The site on the tyrosine kinase FES/FPS posed a mixed chemical problem: arginines, lysines and glutamates lay around strands bearing hydrophobic side chains, so an antibody had to cover greasy surface without leaving charges or backbone polar groups unpaired. All structures and binding outcomes described here were computed, and none was measured.

Target sequence: GSSGSSGEVQKPLHEQLWYHGAIPRAEVAELLVHSGDFLVRESQGKQEYVLSVLWDGLPRHFIIQSLDNLYRLEGEGFPSIPLLIDHLLSTQQPLTKKSGVVLHRAVPSGPSSG

Starting antibody Fv: VH: EVQLQQSGAELVRAGSSVKMSCKASGYTFIEYDMNWVKQRPGQGLEWIGYIEPFNGNTKYNEKFKGKTTLTVDKSSSTAYMQLRSLTSEDSAVYFCARLFSESNDDTNSYWGQGTTLTVSS VL: DISMTQGTSSLSARLGDRVTISCRASQDIDNVLNWYQQKPDGTVSLLIYYSSKLASGVPSRFSGSGSGTDYSLTISTLEQEDIATYFCQQDLSITGTFGGGTKLEIK

Structure prediction before any mutation:
Amino acid sequence: GSSGSSGEVQKPLHEQLWYHGAIPRAEVAELLVHSGDFLVRESQGKQEYVLSVLWDGLPRHFIIQSLDNLYRLEGEGFPSIPLLIDHLLSTQQPLTKKSGVVLHRAVPSGPSSG
Amino acid sequence: EVQLQQSGAELVRAGSSVKMSCKASGYTFIEYDMNWVKQRPGQGLEWIGYIEPFNGNTKYNEKFKGKTTLTVDKSSSTAYMQLRSLTSEDSAVYFCARLFSESNDDTNSYWGQGTTLTVSS
Amino acid sequence: DISMTQGTSSLSARLGDRVTISCRASQDIDNVLNWYQQKPDGTVSLLIYYSSKLASGVPSRFSGSGSGTDYSLTISTLEQEDIATYFCQQDLSITGTFGGGTKLEIK
């Protein structure tokens, strides 16, 4: 398979293939298969975006912090969630120092074009 | 609602061991780490360690590593802490807690009521 | 280890006062700082996470601020139920360290 294009990160969050909208936390476990599989969703009832990643057999759910018009988990803030995700994928840095979790593979929302 | 119910107060002799329990309800036990915290009278809170119920893995504060053993029973949703070679320094209230974690989307913490341990000479 | 210092161990204030409790870390903890409340009956609950975010159900009179090594918890209008001991905790390292606590009393 071929890599995504450089224009993908510039699309709004809701157009990103790995953005799943307001799916419930319980459904995430069915979608993440391998360690490092991830998606972004809206939290149920908390008005926050959540980065969900399978790691060591359990889904982990990181609330994406929004402060001063920047998005971050730990460390550097980004002007958009797609830029944050792109950074984490390209650098292979842990999402947080404490967790050691690393993003490996985006899980696309829906197989509507299959 | 999330509840952590701890076992009752213990009075034990120096040199012995004690095992206390923390029964969880109101949430999926294996999805969250269980933490243990010590509080001596007139002193602050001191983190002891946690256990991941899913896999049984533990992390300990180095100060407690030779003193403490953390275990779980997944079928009863119960966490246990054993303290060995007790001295008067071990007299304290011990809490179990489901603490806030950056890798979990629950922005609250839940604490047991505490178990008071008194070690007599 | 990252140590946490609360310079004031006991504080008295009147109902309705604005109260500020300070906490200092031995090194930069990048706002990974929590505040806990322990009521006189021993009950412990989270008030603030990530230095300034309110935990679920916490009254808006509580707020947190700070960065680097210096952090504060503020109660804008002190109420009777706020009689408690307040602990800060760094959560940057696995061995998350608590401060010594600040006991708050009404005078």
């Amino acid at each position: 398979g071929s890599s995504g294009s450089s224009g993908e990160v510039q699309k709004p969050l809701h157009e990103q293939l790995w953005y799943h909208g307001a799916i419930p936390r319980a459904e995430v476990a069915e979608l993440l298969v391998h360690s490092g599989d991830f998606l972004v969703r809206e939290s149920q009832g908390k008005q926050e975006y959540v980065l969900s990643v399978l790691w060591d057999g359990l889904p982990r759910h990181f609330i994406i912090q929004s402060l001063d018009n920047l998005y971050r988990l730990e460390g550097e803030g980004f002007p958009s969630i797609p830029l944050l995700i792109d950074h984490l994928l390209s650098t292979q840095q842990p999402l947080t120092k404490k967790s050691g979790v690393v993003l490996h593979r985006a899980v696309p929302s829906g197989p509507s074009s299959g | 609602e999330v509840q952590l119910q701890q076992s009752g107060a213990e009075l034990v002799r120096a040199g012995s061991s004690v095992k206390m329990s923390c029964k969880a309800s109101g949430y999926t036990f294996i999805e969250y780490d269980m933490n243990w915290v010590k509080q001596r009278p007139g002193q602050g809170l001191e983190w002891i360690g946690y256990i991941e119920p899913f896999n049984g893995n533990t992390k300990y504060n180095e100060k407690f590593k030779g003193k403490t053993t953390l275990t779980v029973d997944k079928s009863s949703s119960t966490a246990y802490m054993q303290l060995r070679s007790l001295t008067s320094e071990d007299s304290a209230v011990y809490f179990c807690a489901r603490l806030f974690s950056e890798s979990n989307d629950d922005t609250n913490s839940y604490w047991g009521q505490g178990t008071t341990l008194t070690v007599s000479s | 280890d990252i140590s946490m210092t609360q310079g004031t161990s006991s504080l008295s204030a009147r109902l309705g006062d604005r109260v500020t409790i300070s906490c200092r870390a031995s090194q930069d903890i990048d706002n990974v700082l929590n505040w806990y409340q322990q009521k006189p009956d021993g009950t412990v609950s989270l008030l603030i996470y990530y230095s300034s975010k309110l935990a679920s159900g916490v009254p808006s009179r509580f707020s947190g601020s700070g960065s680097g090594t210096d952090y504060s918890l503020t109660i804008s209008t002190l109420e009777q139920e706020d009689i408690a001991t307040y602990f800060c905790q760094q959560d940057l390292s696995i061995t998350g360290t608590f401060g010594g606590g600040t006991k708050l009393e009404i005078k």

Numbering is sequential along each chain, with H: and L: marking the binder's heavy and light chains; unprefixed residues belong to the target.

In the starting model, CDR-H3 made backbone hydrogen bonds with His61, while H:Asp105 formed salt bridges with Arg25 and Arg41. H:Glu31 and H:Tyr32 also held Arg25, and L:Asp91 paired with Lys98. This design was the initial running best, and each variant was built on the running best of the moment.

For the H:E31Y + H:E102N + L:Y50S variant, the predicted verdict was a severely impaired binder. The edits removed a charge partner for Arg25, a glutamate that lay against Phe62, Thr96 and Lys98, and the ring resting on Gln65. The variant could not be placed reliably, and no single edit could be blamed.

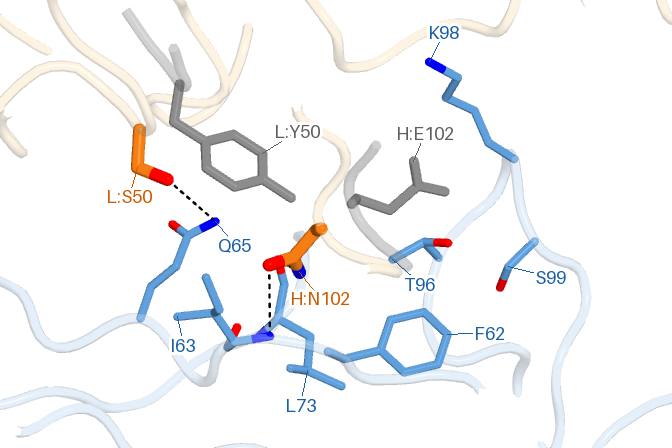
H:E102N and L:Y50S near Phe62, Gln65, Thr96 and Lys98, with old side chains gray, new ones orange and target residues blue. In every panel, a dashed line is a polar contact in that particular model; the description keeps to bonds found in a majority of the models.

Swapping in H:Y32E + H:F54M + H:D105W left a far weaker predicted binder. H:Tyr32 had hydrogen-bonded to Arg25, H:Phe54 had covered Gly57 and Leu58, and H:Asp105 had engaged Arg25 and Arg41. A bulky, neutral indole plausibly suited those arginines poorly, but the edits came together and the new geometry was uncertain.

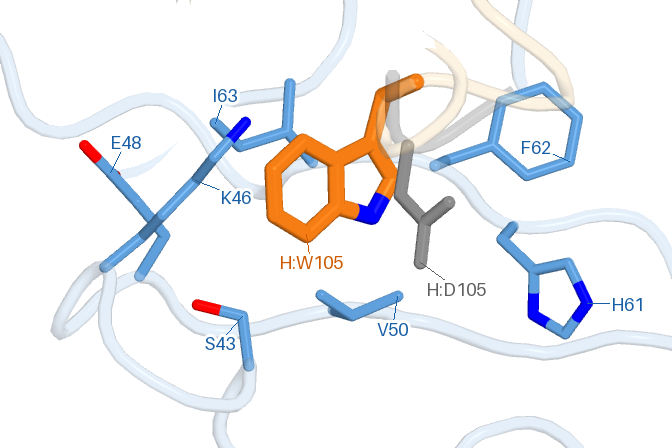
H:D105W among Ser43, Lys46, Val50, His61 and Ile63.

H:T107L + L:D30G + L:D91N was predicted to strongly disfavor complex formation. H:Thr107 and L:Asp30 had only grazed the target, whereas L:Asp91 had a salt bridge to Lys98. Neutralizing that aspartate was a reasonable suspect, though no dependable pose emerged to support the idea.

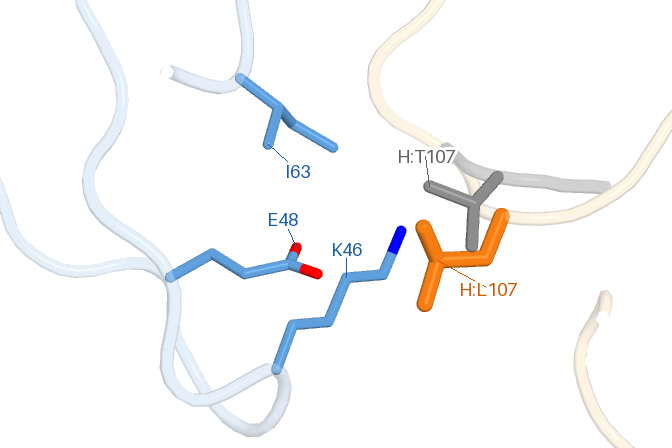
H:T107L, overlaid on the earlier design's pose, beside Lys46, Glu48 and Ile63.

With H:N104F in place, computed binding was much weaker than for the running best. Asparagine had hydrogen-bonded to Arg25 and paired backbones with His61; phenylalanine merely brushed His61 and Ile63. H:Glu102 also came off Lys98, although L:Leu92 reached Glu74. The ring probably kept the loop from seating against the strand.

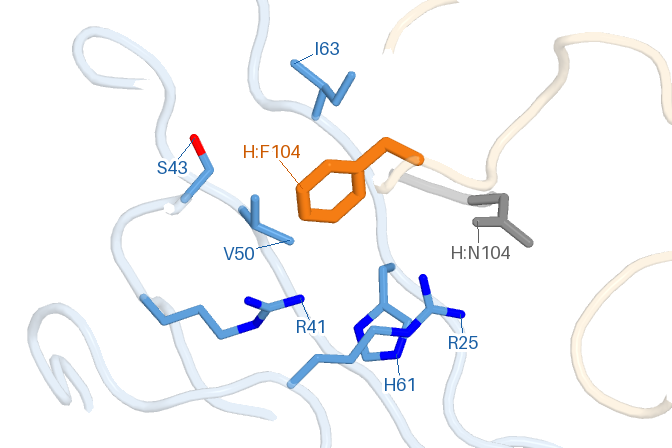
H:N104F with Arg25, Arg41, His61 and Ile63.

For H:N104S, the modelled verdict was an equivalent binder. Serine gave up the hydrogen bond to Arg25 but kept the backbone pairing with His61, suggesting that the main chain mattered more here than the amide. The edit was not kept.

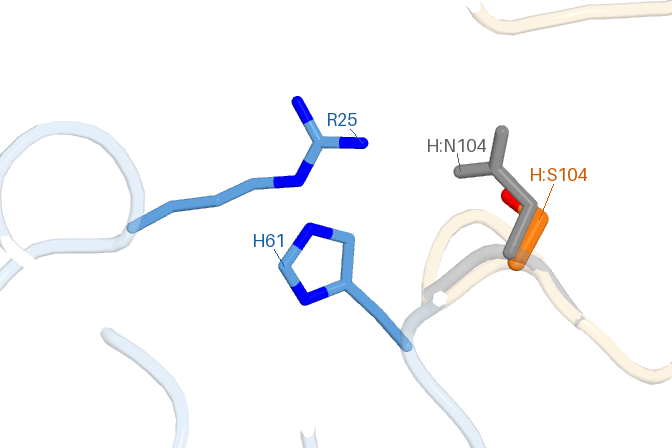
H:N104S beside Arg25 and His61.

Swapping in L:Y50F left a binder predicted to be about equally good. Either ring lay against Gln65, so the hydroxyl appeared dispensable in this pose. The starting design remained the running best.

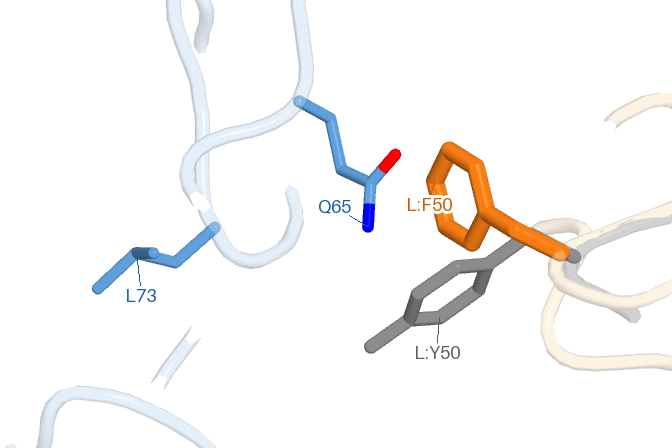
L:Y50F near Gln65 and Leu73.

H:E102P + H:S103E + L:I94V was predicted to favor complex formation and became the running best. The pose shifted, and the glutamate's role effectively moved along by one residue. H:Glu103 took over packing against Phe62 and Thr96 and the hydrogen bond to Thr96, adding a salt bridge to Arg60 but dropping the serine's backbone bond to His61. H:Pro102 paired its backbone with Ile63, while L:Val94, like the isoleucine, scarcely reached Lys98.

Elsewhere, Lys98 exchanged L:Asp91 for H:Asp33 and gained packing from H:Tyr50, and H:Phe100 settled on Ile63. H:Phe54 left Gly57, and H:Asp105 lost its backbone bond to His61. Proline may have stiffened the loop in a useful register, but no edit was tested alone.

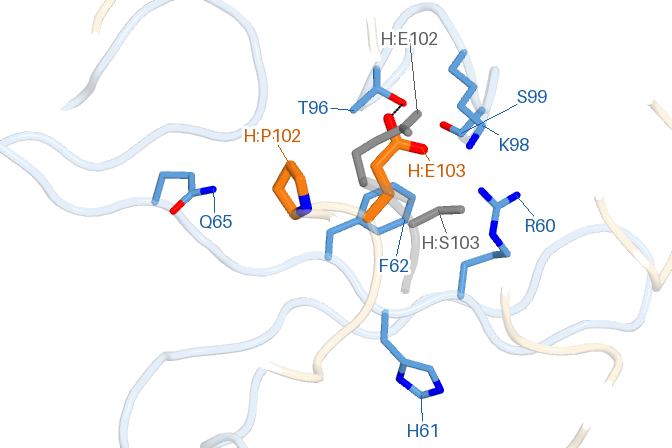
H:S103E and H:E102P with Arg60, His61, Phe62, Thr96 and Lys98.

With H:N104S in place on this new background, predicted binding was stronger than for the running best, and the edit was carried forward. In the shifted pose, asparagine had only paired backbones with His61; serine paired with Ile63 as well. The smaller side chain probably let the loop lie closer, with no Arg25 bond left to sacrifice, which would explain why a previously neutral edit now helped.

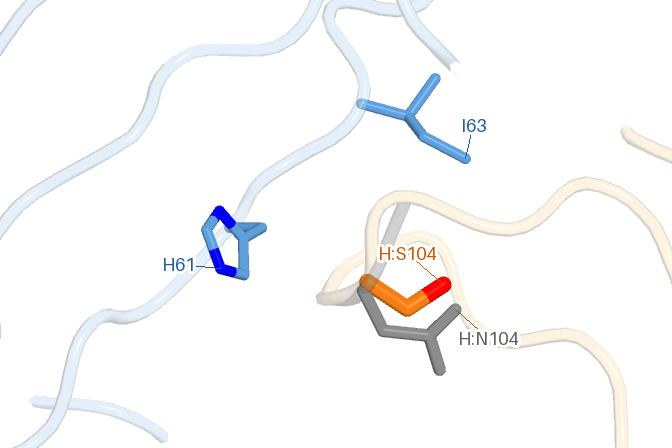
H:N104S alongside His61 and Ile63.

For L:A55K, the computed verdict was an impaired binder. Neither side chain did more than skim Gln47. L:Val94 gained packing on Lys98, but H:Tyr50 lost it, H:Glu103 no longer packed against Thr96, and L:Lys53 lost its hydrogen bond to Ser66. The penalty therefore seemed indirect.

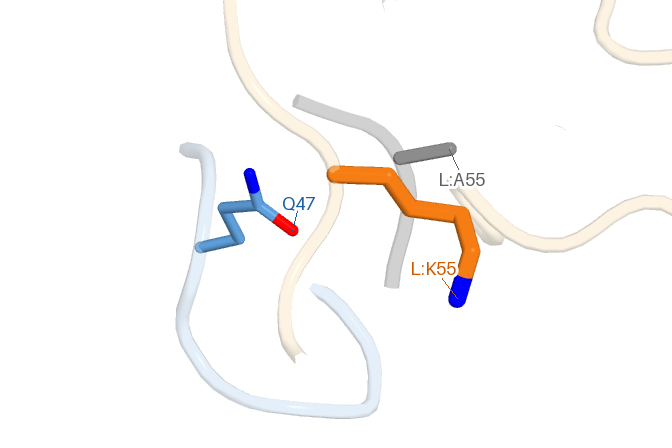
L:A55K next to Gln47.

Swapping in L:N31P gave a weaker predicted binder. Proline rested on Leu67 as asparagine had, but L:Lys53 traded its hydrogen bond with Ser66 for packing against Leu67. Constraining CDR-L1 may have disturbed the neighboring loop.

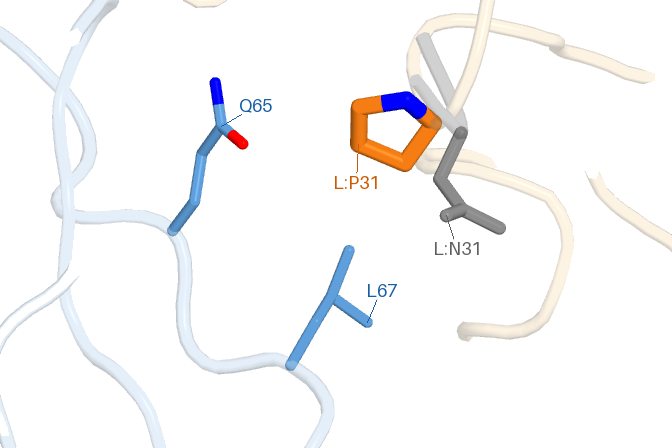
L:N31P near Gln65 and Leu67.

H:D105G was expected to disfavor complex formation. Glycine surrendered the salt bridges to Arg25 and Arg41 and the packing against Val50 and His61, gaining a backbone bond to His61. The backbone of H:Ser104 turned from His61 and Ile63 to Arg25, and L:Tyr50 left Leu67. The new backbone bonds apparently could not replace the carboxylate.

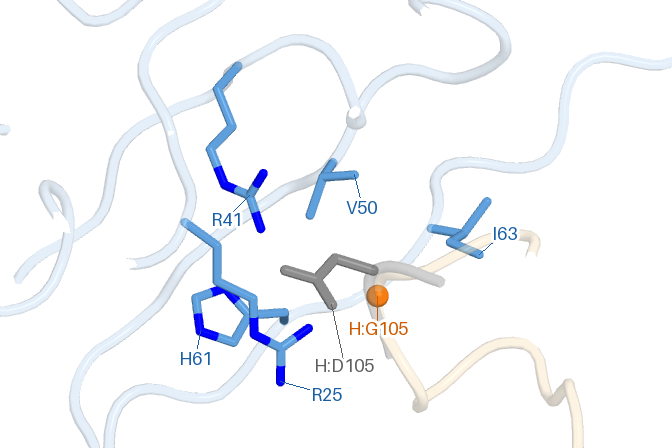
H:D105G amid Arg25, Arg41, Val50 and His61.

With L:A55F in place, modelled binding was far weaker than for the running best. Alanine had lightly touched Gln47, and the ring made only glancing contact with Lys46. Yet the heavy chain lost the H:Glu103 salt bridge to Arg60 and the hydrogen bonds from H:Ser104 to Ile63 and H:Thr107 to Gln47. Together with the lysine result, this suggested that bulk here disturbed the seating of CDR-H3.

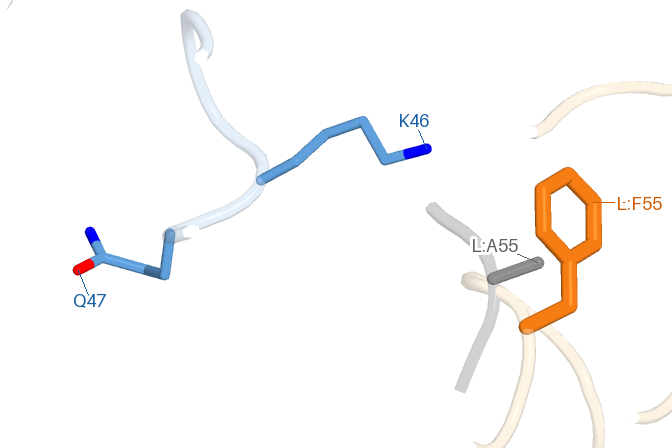
L:A55F beside Lys46 and Gln47.

For H:D105P, the predicted verdict was a badly impaired binder. Proline preserved packing against Val50 and His61 but offered the arginines no charge. Hydrogen bonds also disappeared between H:Ser104 and Ile63, L:Lys53 and Ser66, and L:Leu54 and Gln47. As with glycine, the missing carboxylate was the likely cost, perhaps compounded by a backbone unable to adjust.

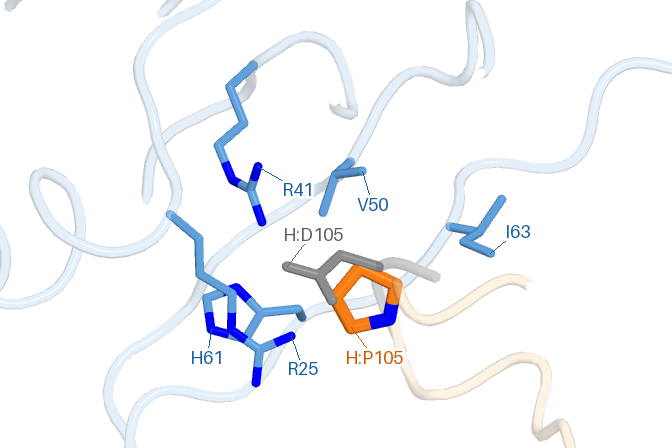
H:D105P with Arg25, Arg41, Val50 and His61.

Swapping in L:N31D weakened predicted binding. Asparagine had packed against Leu67, whereas aspartate hardly met Leu67 or Gln65. L:Tyr50 also lost Leu67, and L:Lys53 its bond to Ser66. A charged group is costlier to desolvate than an amide, which may have made it a poor neighbor for leucine.

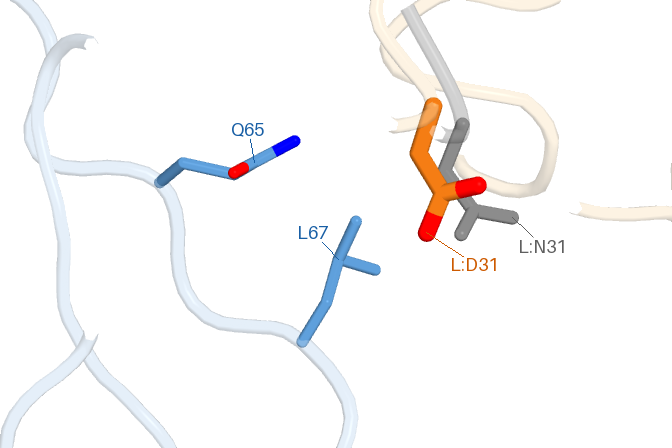
L:N31D by Gln65 and Leu67.

L:V32H was computed to favor complex formation and joined the running best. Neither valine nor histidine made a persistent contact with the target, so the contacts did not explain the gain.

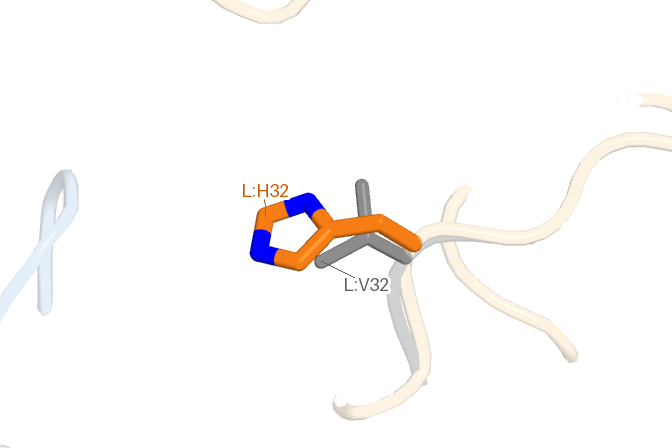
L:V32H, with no target residue close enough to draw.

With H:F54L + H:D106M + L:Y50F in place, predicted binding was weaker than for the running best. H:Leu54 still covered Leu58, and H:Met106, like the aspartate, only grazed Ile63. L:Phe50 kept Gln65 and Leu67 and added Arg72, which also gained a backbone hydrogen bond from L:Asp30. These added contacts did not account for the decline, and the responsible edit remained unknown.

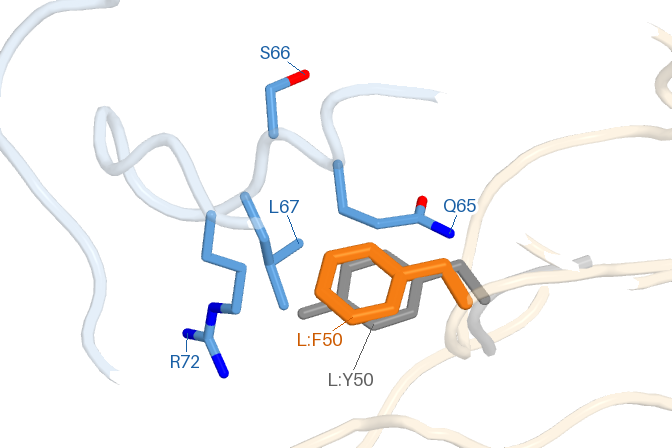
L:Y50F among Gln65, Ser66, Leu67 and Arg72.

For H:E31K + H:D33Q + H:S104T, the modelled verdict was a greatly impaired binder. H:Lys31 replaced the salt bridge to Arg25 with a like charge, and H:Gln33 let go of Lys98. H:Thr104 still paired with His61 but only packed against Ile63. H:Ile30 also lost Leu58, and H:Glu103 lost Thr96. Broken charge pairing was a plausible cause, though inseparable from the threonine's effect.

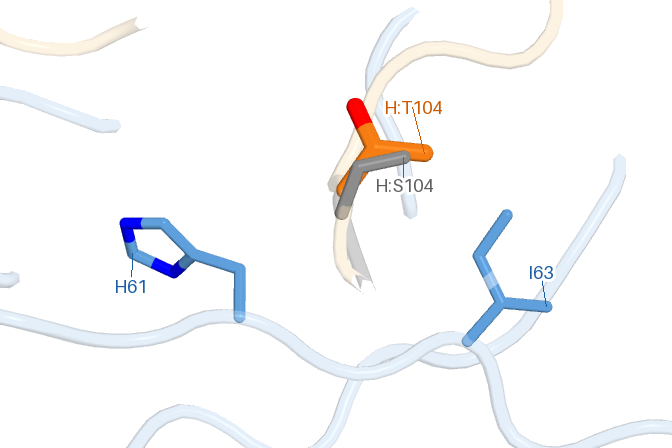
H:S104T against His61 and Ile63.

The overall best design carried H:E102P + H:S103E + H:N104S + L:V32H + L:I94V. It was predicted to bind far better than the start, with a confidently modelled interface.

Final sequence: VH: EVQLQQSGAELVRAGSSVKMSCKASGYTFIEYDMNWVKQRPGQGLEWIGYIEPFNGNTKYNEKFKGKTTLTVDKSSSTAYMQLRSLTSEDSAVYFCARLFSPESDDTNSYWGQGTTLTVSS VL: DISMTQGTSSLSARLGDRVTISCRASQDIDNHLNWYQQKPDGTVSLLIYYSSKLASGVPSRFSGSGSGTDYSLTISTLEQEDIATYFCQQDLSVTGTFGGGTKLEIK

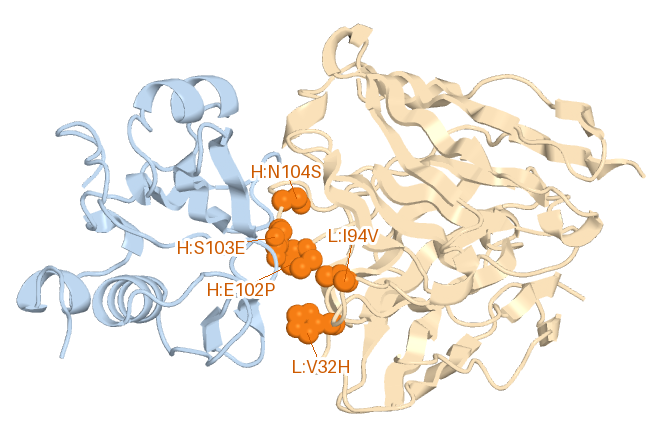
The whole final complex, with the target pale blue, the binder pale orange and side chains that differ from the start as orange spheres.

The predictions favored a CDR-H3 that paired its backbone with His61 and Ile63, through H:Pro102 and a small H:Ser104, supported by acids facing the basic residues. H:Asp105 against Arg25 and Arg41 had the clearest evidence; H:Glu31 also met Arg25, H:Asp33 met Lys98, and L:Asp30 met Arg72. H:Glu103 lay against Phe62, Thr96 and Lys98, despite the like charge of nearby Glu74.

Around that core, the favored design placed hydrophobic or aromatic side chains on exposed surfaces: H:Ile30 and H:Phe54 on Leu58, H:Phe100 on Ile63, and L:Tyr50 on Gln65 and Leu67. It also kept a neutral L:Asn31 beside Leu67, a small L:Ala55, the unexplained L:His32, and L:Lys53 bonded to Glu48 and Ser66. The predictions argued against removing the paired acids, adding bulk at H:104 or L:55, and putting proline or aspartate at L:31.